Client: The site on the Anaerofustis twitching motility protein PilT mixes greasy side chains and exposed glycines with charged and polar groups. How does a nanobody cover one kind of surface while accommodating the other?

The target is: MVKIIGGAEGTGKTKRLIDLANNENKETKGLQVYIDSSLNHSREVMTQIRFINTSEFHIASSEMFFGFLCGLIAGNYDITKIYIDDILSIINAKHLETAIAFLDQLEAFTKEYECDITLTLGARDEDELNLLKKYEYQEA

The starting nanobody is: EVQLVESGGGLVQPGRSLTLSCAASGFTVRNNLMGWYRQAPGKQRELVAAIFRELIYYADSVKGRFTISRDNAKNSIYLQMNSLRPEDTALYYCAALVFSLLEFYWGQGTQVTVSS

Structure prediction before any mutation:
């Protein structure tokens, strides 16, 4: 299942994601991975959660990022939860509408590998919010 | 044990070519993210090229001049460096993100020096 934490920039999406990851880690069996495009928040994430900075690998497209996620799961079947901060920045997408097919691809990924994804993204307006209604969505 | 062994560095004149090699052991290069990094004196290490299965990345500064490739039978990756410039002078590292270990590994590096 893909869960989305939404909201405009500066509304606390990243803090909400970090708090969720740290709280769920106490109750979750298996490995957890936290994925971000920078190291700015790496020290706020519990050490039991594997922190990955995608900018170190120049992962900057949805195709590269999907391949990376598949590699993670194929290499370690114990991964049960993935947290992704600012998905549009990671895949270098300027607008949500260009990323909807990728979010659908992530939903299919979660069902196939039994690995839940919680991610943050910003919706700019009501039209973008309507695109997200098919996912489990929470405003930050 | 994961090991990465680079070779092929040297001193070359501007405009010439070199091929770097990296032999990997302890994991398969096809199933993991492989890359070439470089570090010039006084600078941070930077990613030059990366390969994972069919996906390839190049830094803008080397596009059209450098080519990364993989030989799965020899469990090795290569960096073909054409039209070398003095600013390509650096210590070049083979690196791997090994997904089964969730760890990043480095070779010892091979020096490339481009000068008249």
């Amino acid at each position: 299942m893909v869960k989305i934490i939404g909201g405009a920039e500066g509304t606390g999406k990243t803090k909400r994601l970090i708090d969720l990851a740290n709280n769920e880690n106490k109750e979750t069996k298996g490995l957890q991975v936290y994925i971000d495009s920078s190291l700015n928040h790496s020290r706020e994430v519990m050490t039991q959660i594997r922190f990955i900075n995608t900018s170190e690998f120049h992962i900057a497209s949805s195709e590269m990022f999907f391949g990376f996620l598949c590699g993670l799961i194929a290499g370690n079947y114990d991964i049960t939860k993935i947290y992704i901060d600012d998905i549009l920045s990671i895949i270098n997408a300027k607008h949500l509408e260009t990323a909807i097919a990728f979010l659908d691809q992530l939903e299919a990924f979660t069902k196939e590998y039994e690995c839940d994804i919680t991610l943050t993204l910003g919706a700019r307006d009501e039209d973008e919010l309507n695109l997200l209604k098919k996912y489990e969505y929470q405003e930050a | 044990e994961v090991q990465l062994v680079e070779s092929g560095g040297g001193l070359v004149q501007p405009g010439r070519s070199l091929t770097l090699s990296c032999a990997a052991s302890g994991f398969t290069v096809r199933n993991n993210l492989m890359g070439w990094y470089r570090q010039a004196p006084g600078k941070q290490r930077e990613l030059v090229a990366a390969i994972f299965r069919e996906l390839i990345y190049y830094a803008d500064s080397v596009k059209g001049r450098f080519t990364i490739s993989r030989d799965n039978a020899k469990n090795s990756i290569y960096l073909q460096m054409n039209s070398l410039r003095p600013e390509d002078t650096a210590l070049y590292y083979c690196a791997a993100l090994v997904f089964s270990l969730l760890e990043f590994y480095w070779g010892q590096g091979t020096q490339v020096t481009v000068s008249s």

Consultant: We can compare mutants, each against the working design, meaning the best so far. Every structure and change in binding here is predicted, and none is measured. Numbering runs sequentially along each chain, without an antibody scheme.

Client: Binder Tyr57, in CDR2, hydrogen-bonds to target His58 and rests against it and Met64. If we change tyrosine 57 to phenylalanine, which way does binding move?

Consultant: Probably nowhere; the prediction is flat, so tyrosine stays. The ring still meets His58 and Met64, which suggests the lost hydrogen bond is worth little.

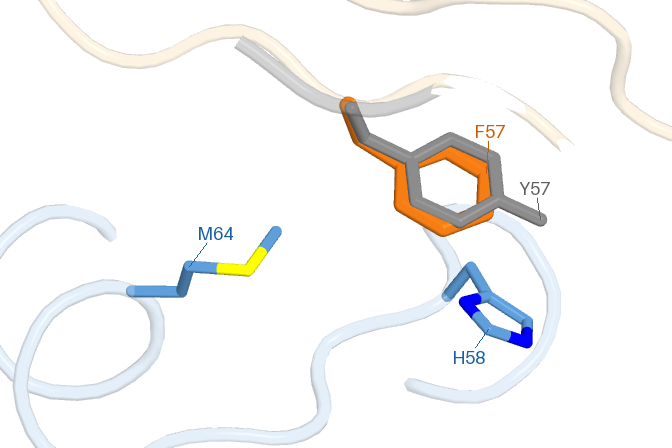
Tyrosine 57 to phenylalanine, with the old side chain gray, the new one orange, and target His58 and Met64 blue. Dashes in these pictures mark polar contacts in a single prediction; the text counts only contacts that most of the models share.

Client: Binder Leu102, in CDR3, touches target Leu31 and Arg50. Would skipping leucine 102 to glutamate mean missing a better binder?

Consultant: No, predicted binding declines, and leucine stays. The mutant has no reliable modelled placement. A charge may be unwelcome beside Leu31, even with an arginine nearby.

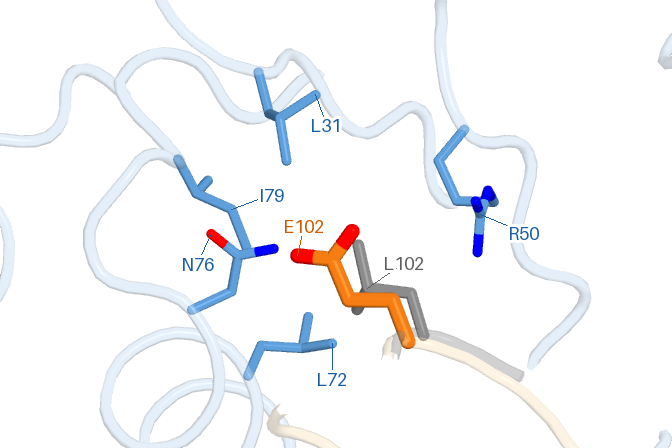
Leucine 102 to glutamate, overlaid on the earlier pose near target Leu31, Arg50 and Leu72.

Client: Binder Leu97, also in CDR3, lies against target Phe57 and Phe68. What is the net effect of leucine 97 to aspartate?

Consultant: A predicted loss, so we keep leucine. The new contacts are uncertain, but burying a carboxylate against two aromatic rings probably strips away its water with little in return.

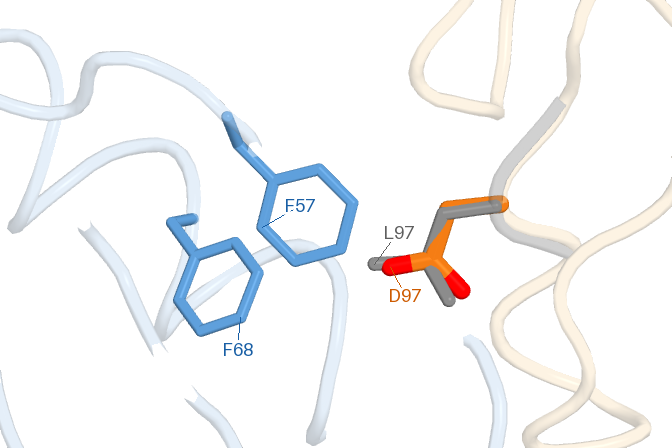
Leucine 97 to aspartate, overlaid on the earlier pose beside target Phe57 and Phe68.

Client: In the same loop, Phe99 covers target Phe68, Gly71 and Leu72. Does phenylalanine 99 to alanine push affinity up or down?

Consultant: Down, by prediction, and phenylalanine stays. No dependable pose emerges. Glycine leaves a hollow on a helix, which a ring can plausibly fill and a methyl cannot.

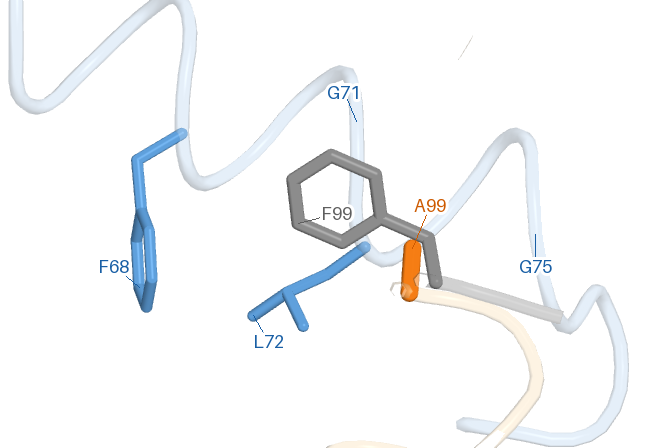
Phenylalanine 99 to alanine, with target Phe68, Gly71, Leu72 and Gly75.

Client: Back to binder Tyr57, against target His58 and Met64. Does tyrosine 57 to glutamate weaken the interaction?

Consultant: No, the modelled interaction tightens, and this becomes the working design. Glu57 keeps the Met64 contact and hydrogen-bonds to target Ser61. Elsewhere, target Asn76 gains a hydrogen bond with the binder's Phe99 backbone and a contact with its Leu102. An acid may suit this polar loop, though those distant adjustments could contribute.

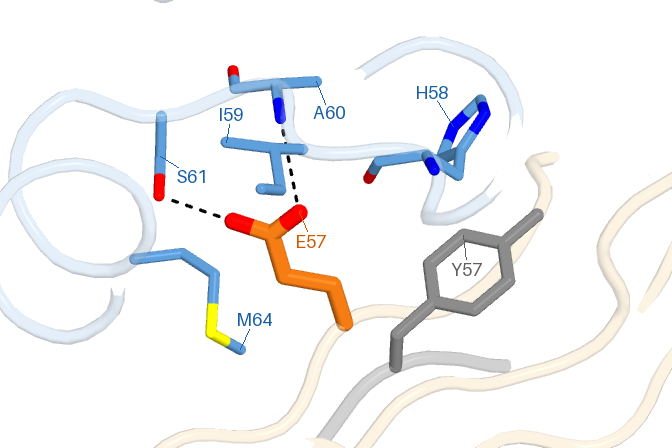
Tyrosine 57 to glutamate, with target His58, Ser61 and Met64.

Client: Binder Leu102 now touches target Arg50, Leu72 and Asn76, and its backbone hydrogen-bonds to Arg50. Suppose we change leucine 102 to asparagine. Where does binding go?

Consultant: Steeply downward in the prediction, so leucine remains. The mutant cannot be placed with confidence. Asparagine is close to leucine in size, which points to polarity as the trouble.

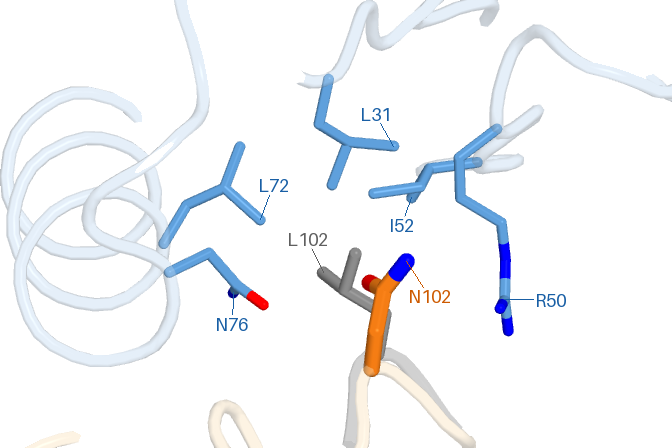
Leucine 102 to asparagine, overlaid on the earlier pose near target Arg50, Leu72 and Asn76.

Client: With those same contacts at stake, would I miss a better binder by dropping leucine 102 to isoleucine?

Consultant: Yes, it is predicted to bind better, and we carry it forward. Ile102 retains those contacts and adds target Ile52. Branching nearer the backbone seems to fit this strand surface more snugly.

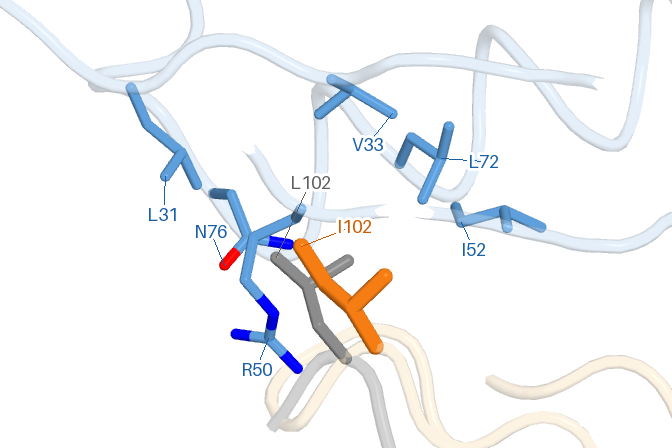
Leucine 102 to isoleucine, with target Arg50, Ile52, Leu72 and Asn76.

Client: Binder Phe52, in CDR2, lies over target Gly67 and Gly71. What does phenylalanine 52 to leucine do on balance?

Consultant: It gives a computed gain and joins the working design. Leu52 keeps Gly67 and trades Gly71 for target Met64. A smaller side chain may settle more easily along this helix.

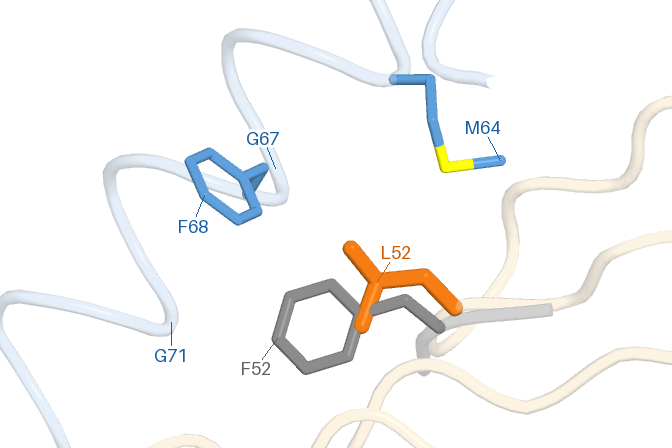
Phenylalanine 52 to leucine, with target Met64, Gly67 and Gly71.

Client: Binder Leu101, in CDR3, hydrogen-bonds to target Arg50 through its backbone. In your view, does leucine 101 to isoleucine raise or lower affinity?

Consultant: Neither, the prediction suggests, so leucine stays. The hydrogen bond persists, presumably because either side chain leaves the backbone available.

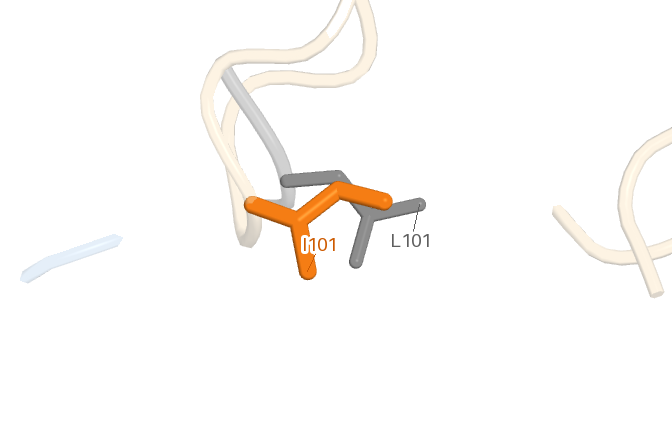
Leucine 101 to isoleucine, with no target residue near enough to draw.

Client: Binder Glu57 bonds to target Ser61 and touches Met64. Does glutamate 57 to aspartate loosen the interaction?

Consultant: No, predicted binding is essentially unaffected, and glutamate stays. Asp57 rests on target His58 instead, so the acidic character may matter more than the particular bond to Ser61.

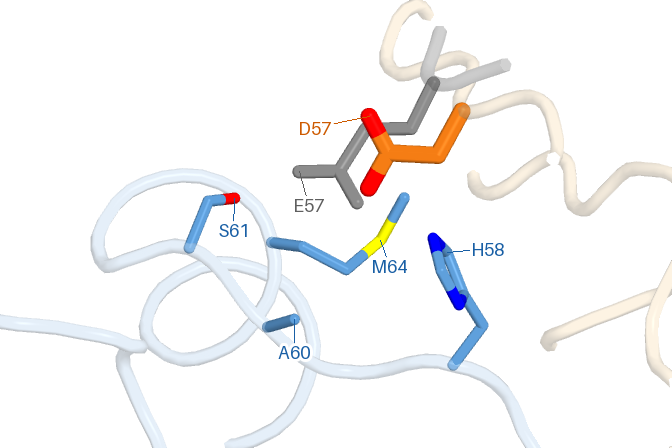
Glutamate 57 to aspartate, with target His58, Ser61 and Met64.

Client: Binder Phe99 sits on target Phe68, Gly71 and Leu72, its backbone bonded to Asn76. If the working design takes phenylalanine 99 to tyrosine, how does binding move?

Consultant: Sharply downward, as modelled, so phenylalanine remains. Tyr99 covers the same three residues, but the Asn76 bond disappears, and binder Leu55 loses touch with target Glu63. Making room for the hydroxyl may shift the binder.

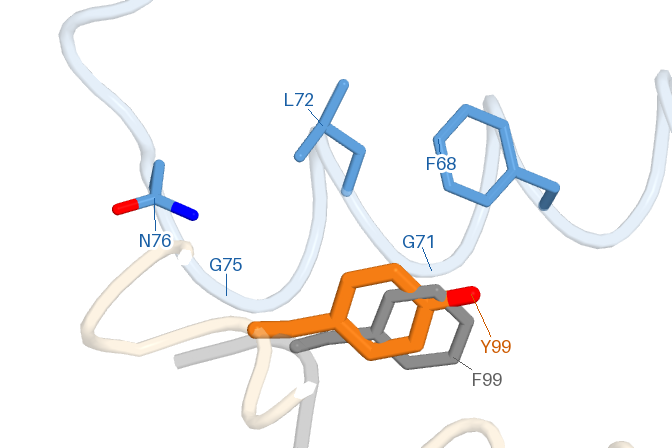
Phenylalanine 99 to tyrosine, with target Phe68, Gly71, Leu72 and Asn76.

Client: Binder Leu52 meets target Met64 and Gly67. Would leaving out leucine 52 to tyrosine cost us a better binder?

Consultant: No, binding is expected to decline, and we keep leucine. Tyr52 lies over target Gly67 and Gly71, as phenylalanine does, suggesting that a bulky ring fits less well here.

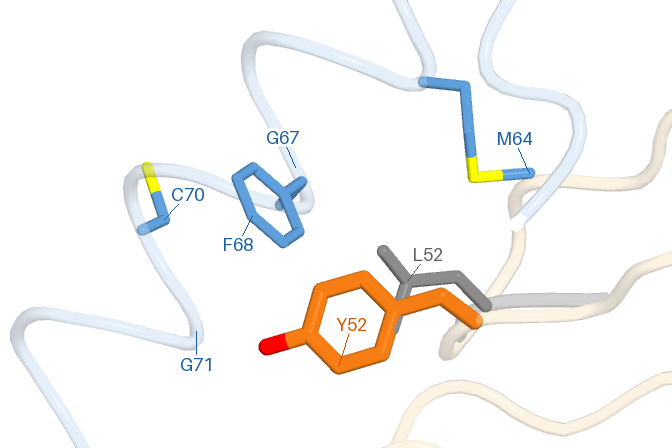
Leucine 52 to tyrosine, with target Met64, Gly67 and Gly71.

Client: Take binder Phe99 again, on target Phe68, Gly71 and Leu72. What is the net result of phenylalanine 99 to leucine?

Consultant: A large predicted loss, so phenylalanine stays. Leu99 keeps all those neighbours and the backbone bond to Asn76, so the contacts don't explain it. The flat shape of the ring may be what counts.

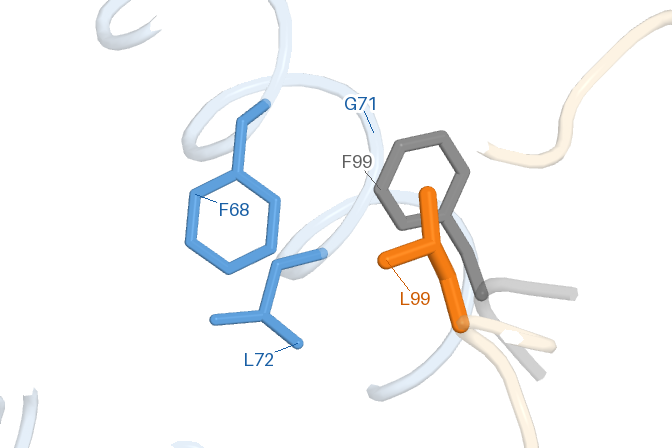
Phenylalanine 99 to leucine, with target Phe68, Gly71 and Leu72.

Client: Binder Phe104, in CDR3, leans on target Phe57. Does phenylalanine 104 to serine send affinity up or down?

Consultant: Up, in the prediction, and the swap is carried forward. Ser104 still touches Phe57 and hydrogen-bonds to target Glu56, as binder framework residue Trp106 now does too. The small polar side chain may give both access to that acid.

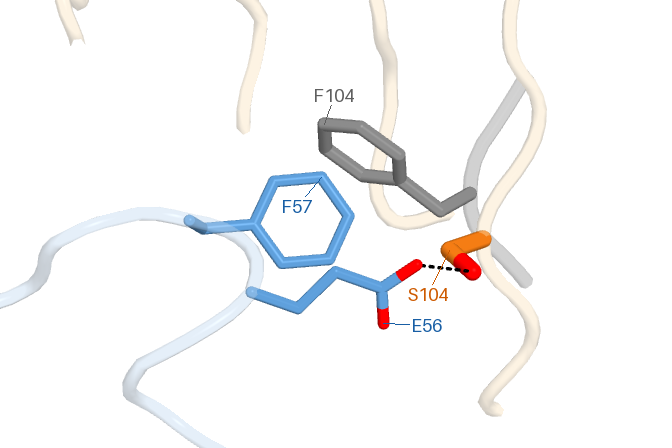
Phenylalanine 104 to serine, with target Glu56 and Phe57.

Client: Binder Glu57 still engages target Ser61 and Met64. Does glutamate 57 to methionine weaken binding?

Consultant: Yes, computed binding weakens, so glutamate remains. Met57 only grazes target His58 and Met64, and binder Trp106 loses its bond to target Glu56. This fits a preference for an acid at this position.

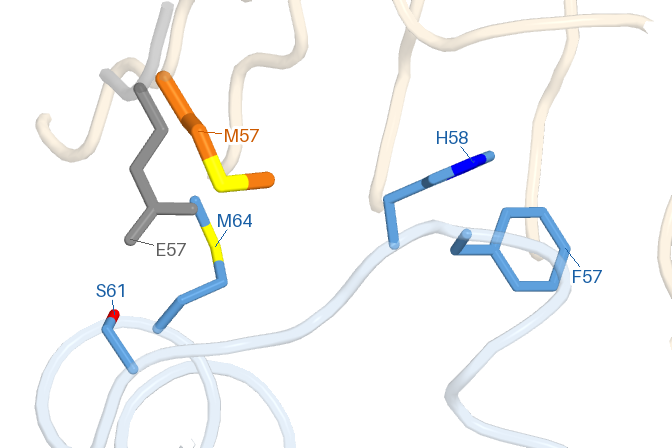
Glutamate 57 to methionine, with target His58, Ser61 and Met64.

Client: Binder Ile102 now contacts target Arg50, Ile52 and Asn76, with its backbone bonded to Arg50. Which direction would isoleucine 102 to aspartate take binding?

Consultant: Far downward, by prediction, and isoleucine stays. Asp102 forms a salt bridge with Arg50 but gives up the backbone bond and the Ile52 and Asn76 contacts. The hydrogen bonds from binder Phe99 and Trp106 also go. Pairing charges apparently cannot replace the hydrophobic fit.

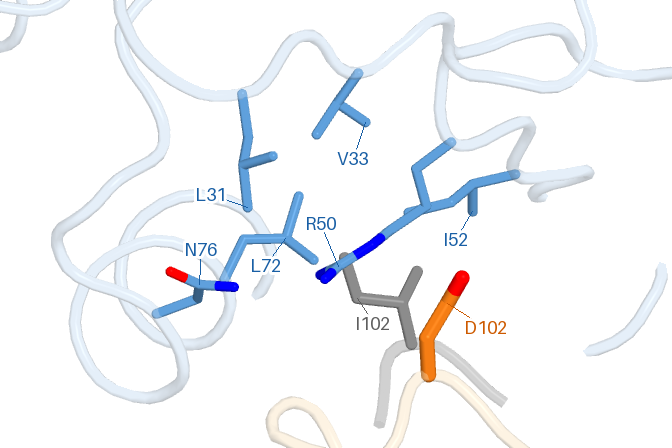
Isoleucine 102 to aspartate, with target Arg50, Ile52 and Asn76.

Client: Binder Leu97 still touches target Phe57 and Phe68. If I pass over leucine 97 to phenylalanine, do I miss a better binder?

Consultant: Yes, predicted binding improves, making this the working design. Phe97 keeps both rings and reaches target Ile52 and Leu72, probably filling spare hydrophobic space. Binder Leu33 also gains contact with target Phe68, while binder Tyr37 loses one with His58.

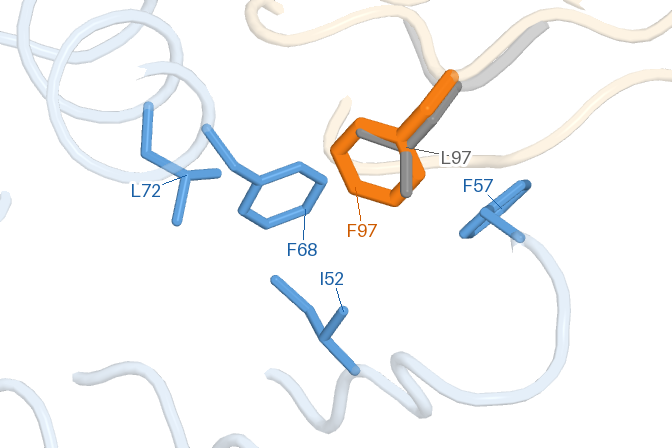
Leucine 97 to phenylalanine, with target Ile52, Phe57, Phe68 and Leu72.

Client: Binder Leu52 rests on target Met64 and Gly67. Do you expect leucine 52 to asparagine to raise or lower affinity?

Consultant: Neither, it seems from the prediction, so leucine stays. Asn52 hydrogen-bonds to the Gly67 backbone, which may offset the lost packing.

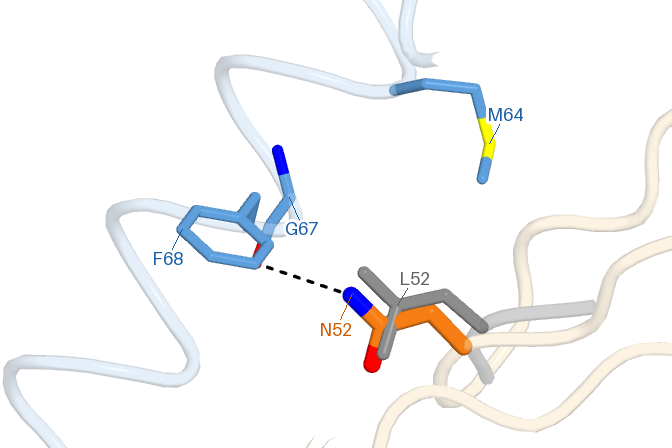
Leucine 52 to asparagine, with target Met64, Gly67 and Phe68.

Client: Which design ranks highest overall?

Consultant: The one carrying Leu52, Glu57, Phe97, Ile102 and Ser104. It is predicted to bind far better than the start, with a confidently modelled interface.

Its sequence is: EVQLVESGGGLVQPGRSLTLSCAASGFTVRNNLMGWYRQAPGKQRELVAAILRELIEYADSVKGRFTISRDNAKNSIYLQMNSLRPEDTALYYCAAFVFSLIESYWGQGTQVTVSS

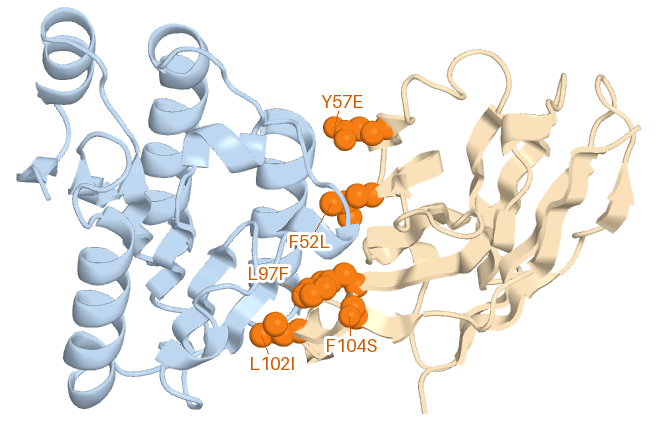
The final complex, with the target pale blue, the binder pale orange and side chains that differ from the start as orange spheres.

Client: So what does this target want from a binder?

Consultant: The predictions favor a hydrophobic CDR3 core over target Ile52, Phe57, Phe68 and Leu72, with phenylalanine at binder positions 97 and 99 and isoleucine at 102. Backbone hydrogen bonds to target Arg50 and Asn76 accompany that packing. Around the core, they favor an acid at binder position 57, serine at 104 facing target Glu56, and a medium-sized residue such as leucine or asparagine at 52.

On the binder, they argue against aspartate at 97, acids or asparagine at 102, aromatic rings at 52, and rings or methionine at 57. Position 99 looks especially strict, since even tyrosine and leucine are poor substitutes for its phenylalanine.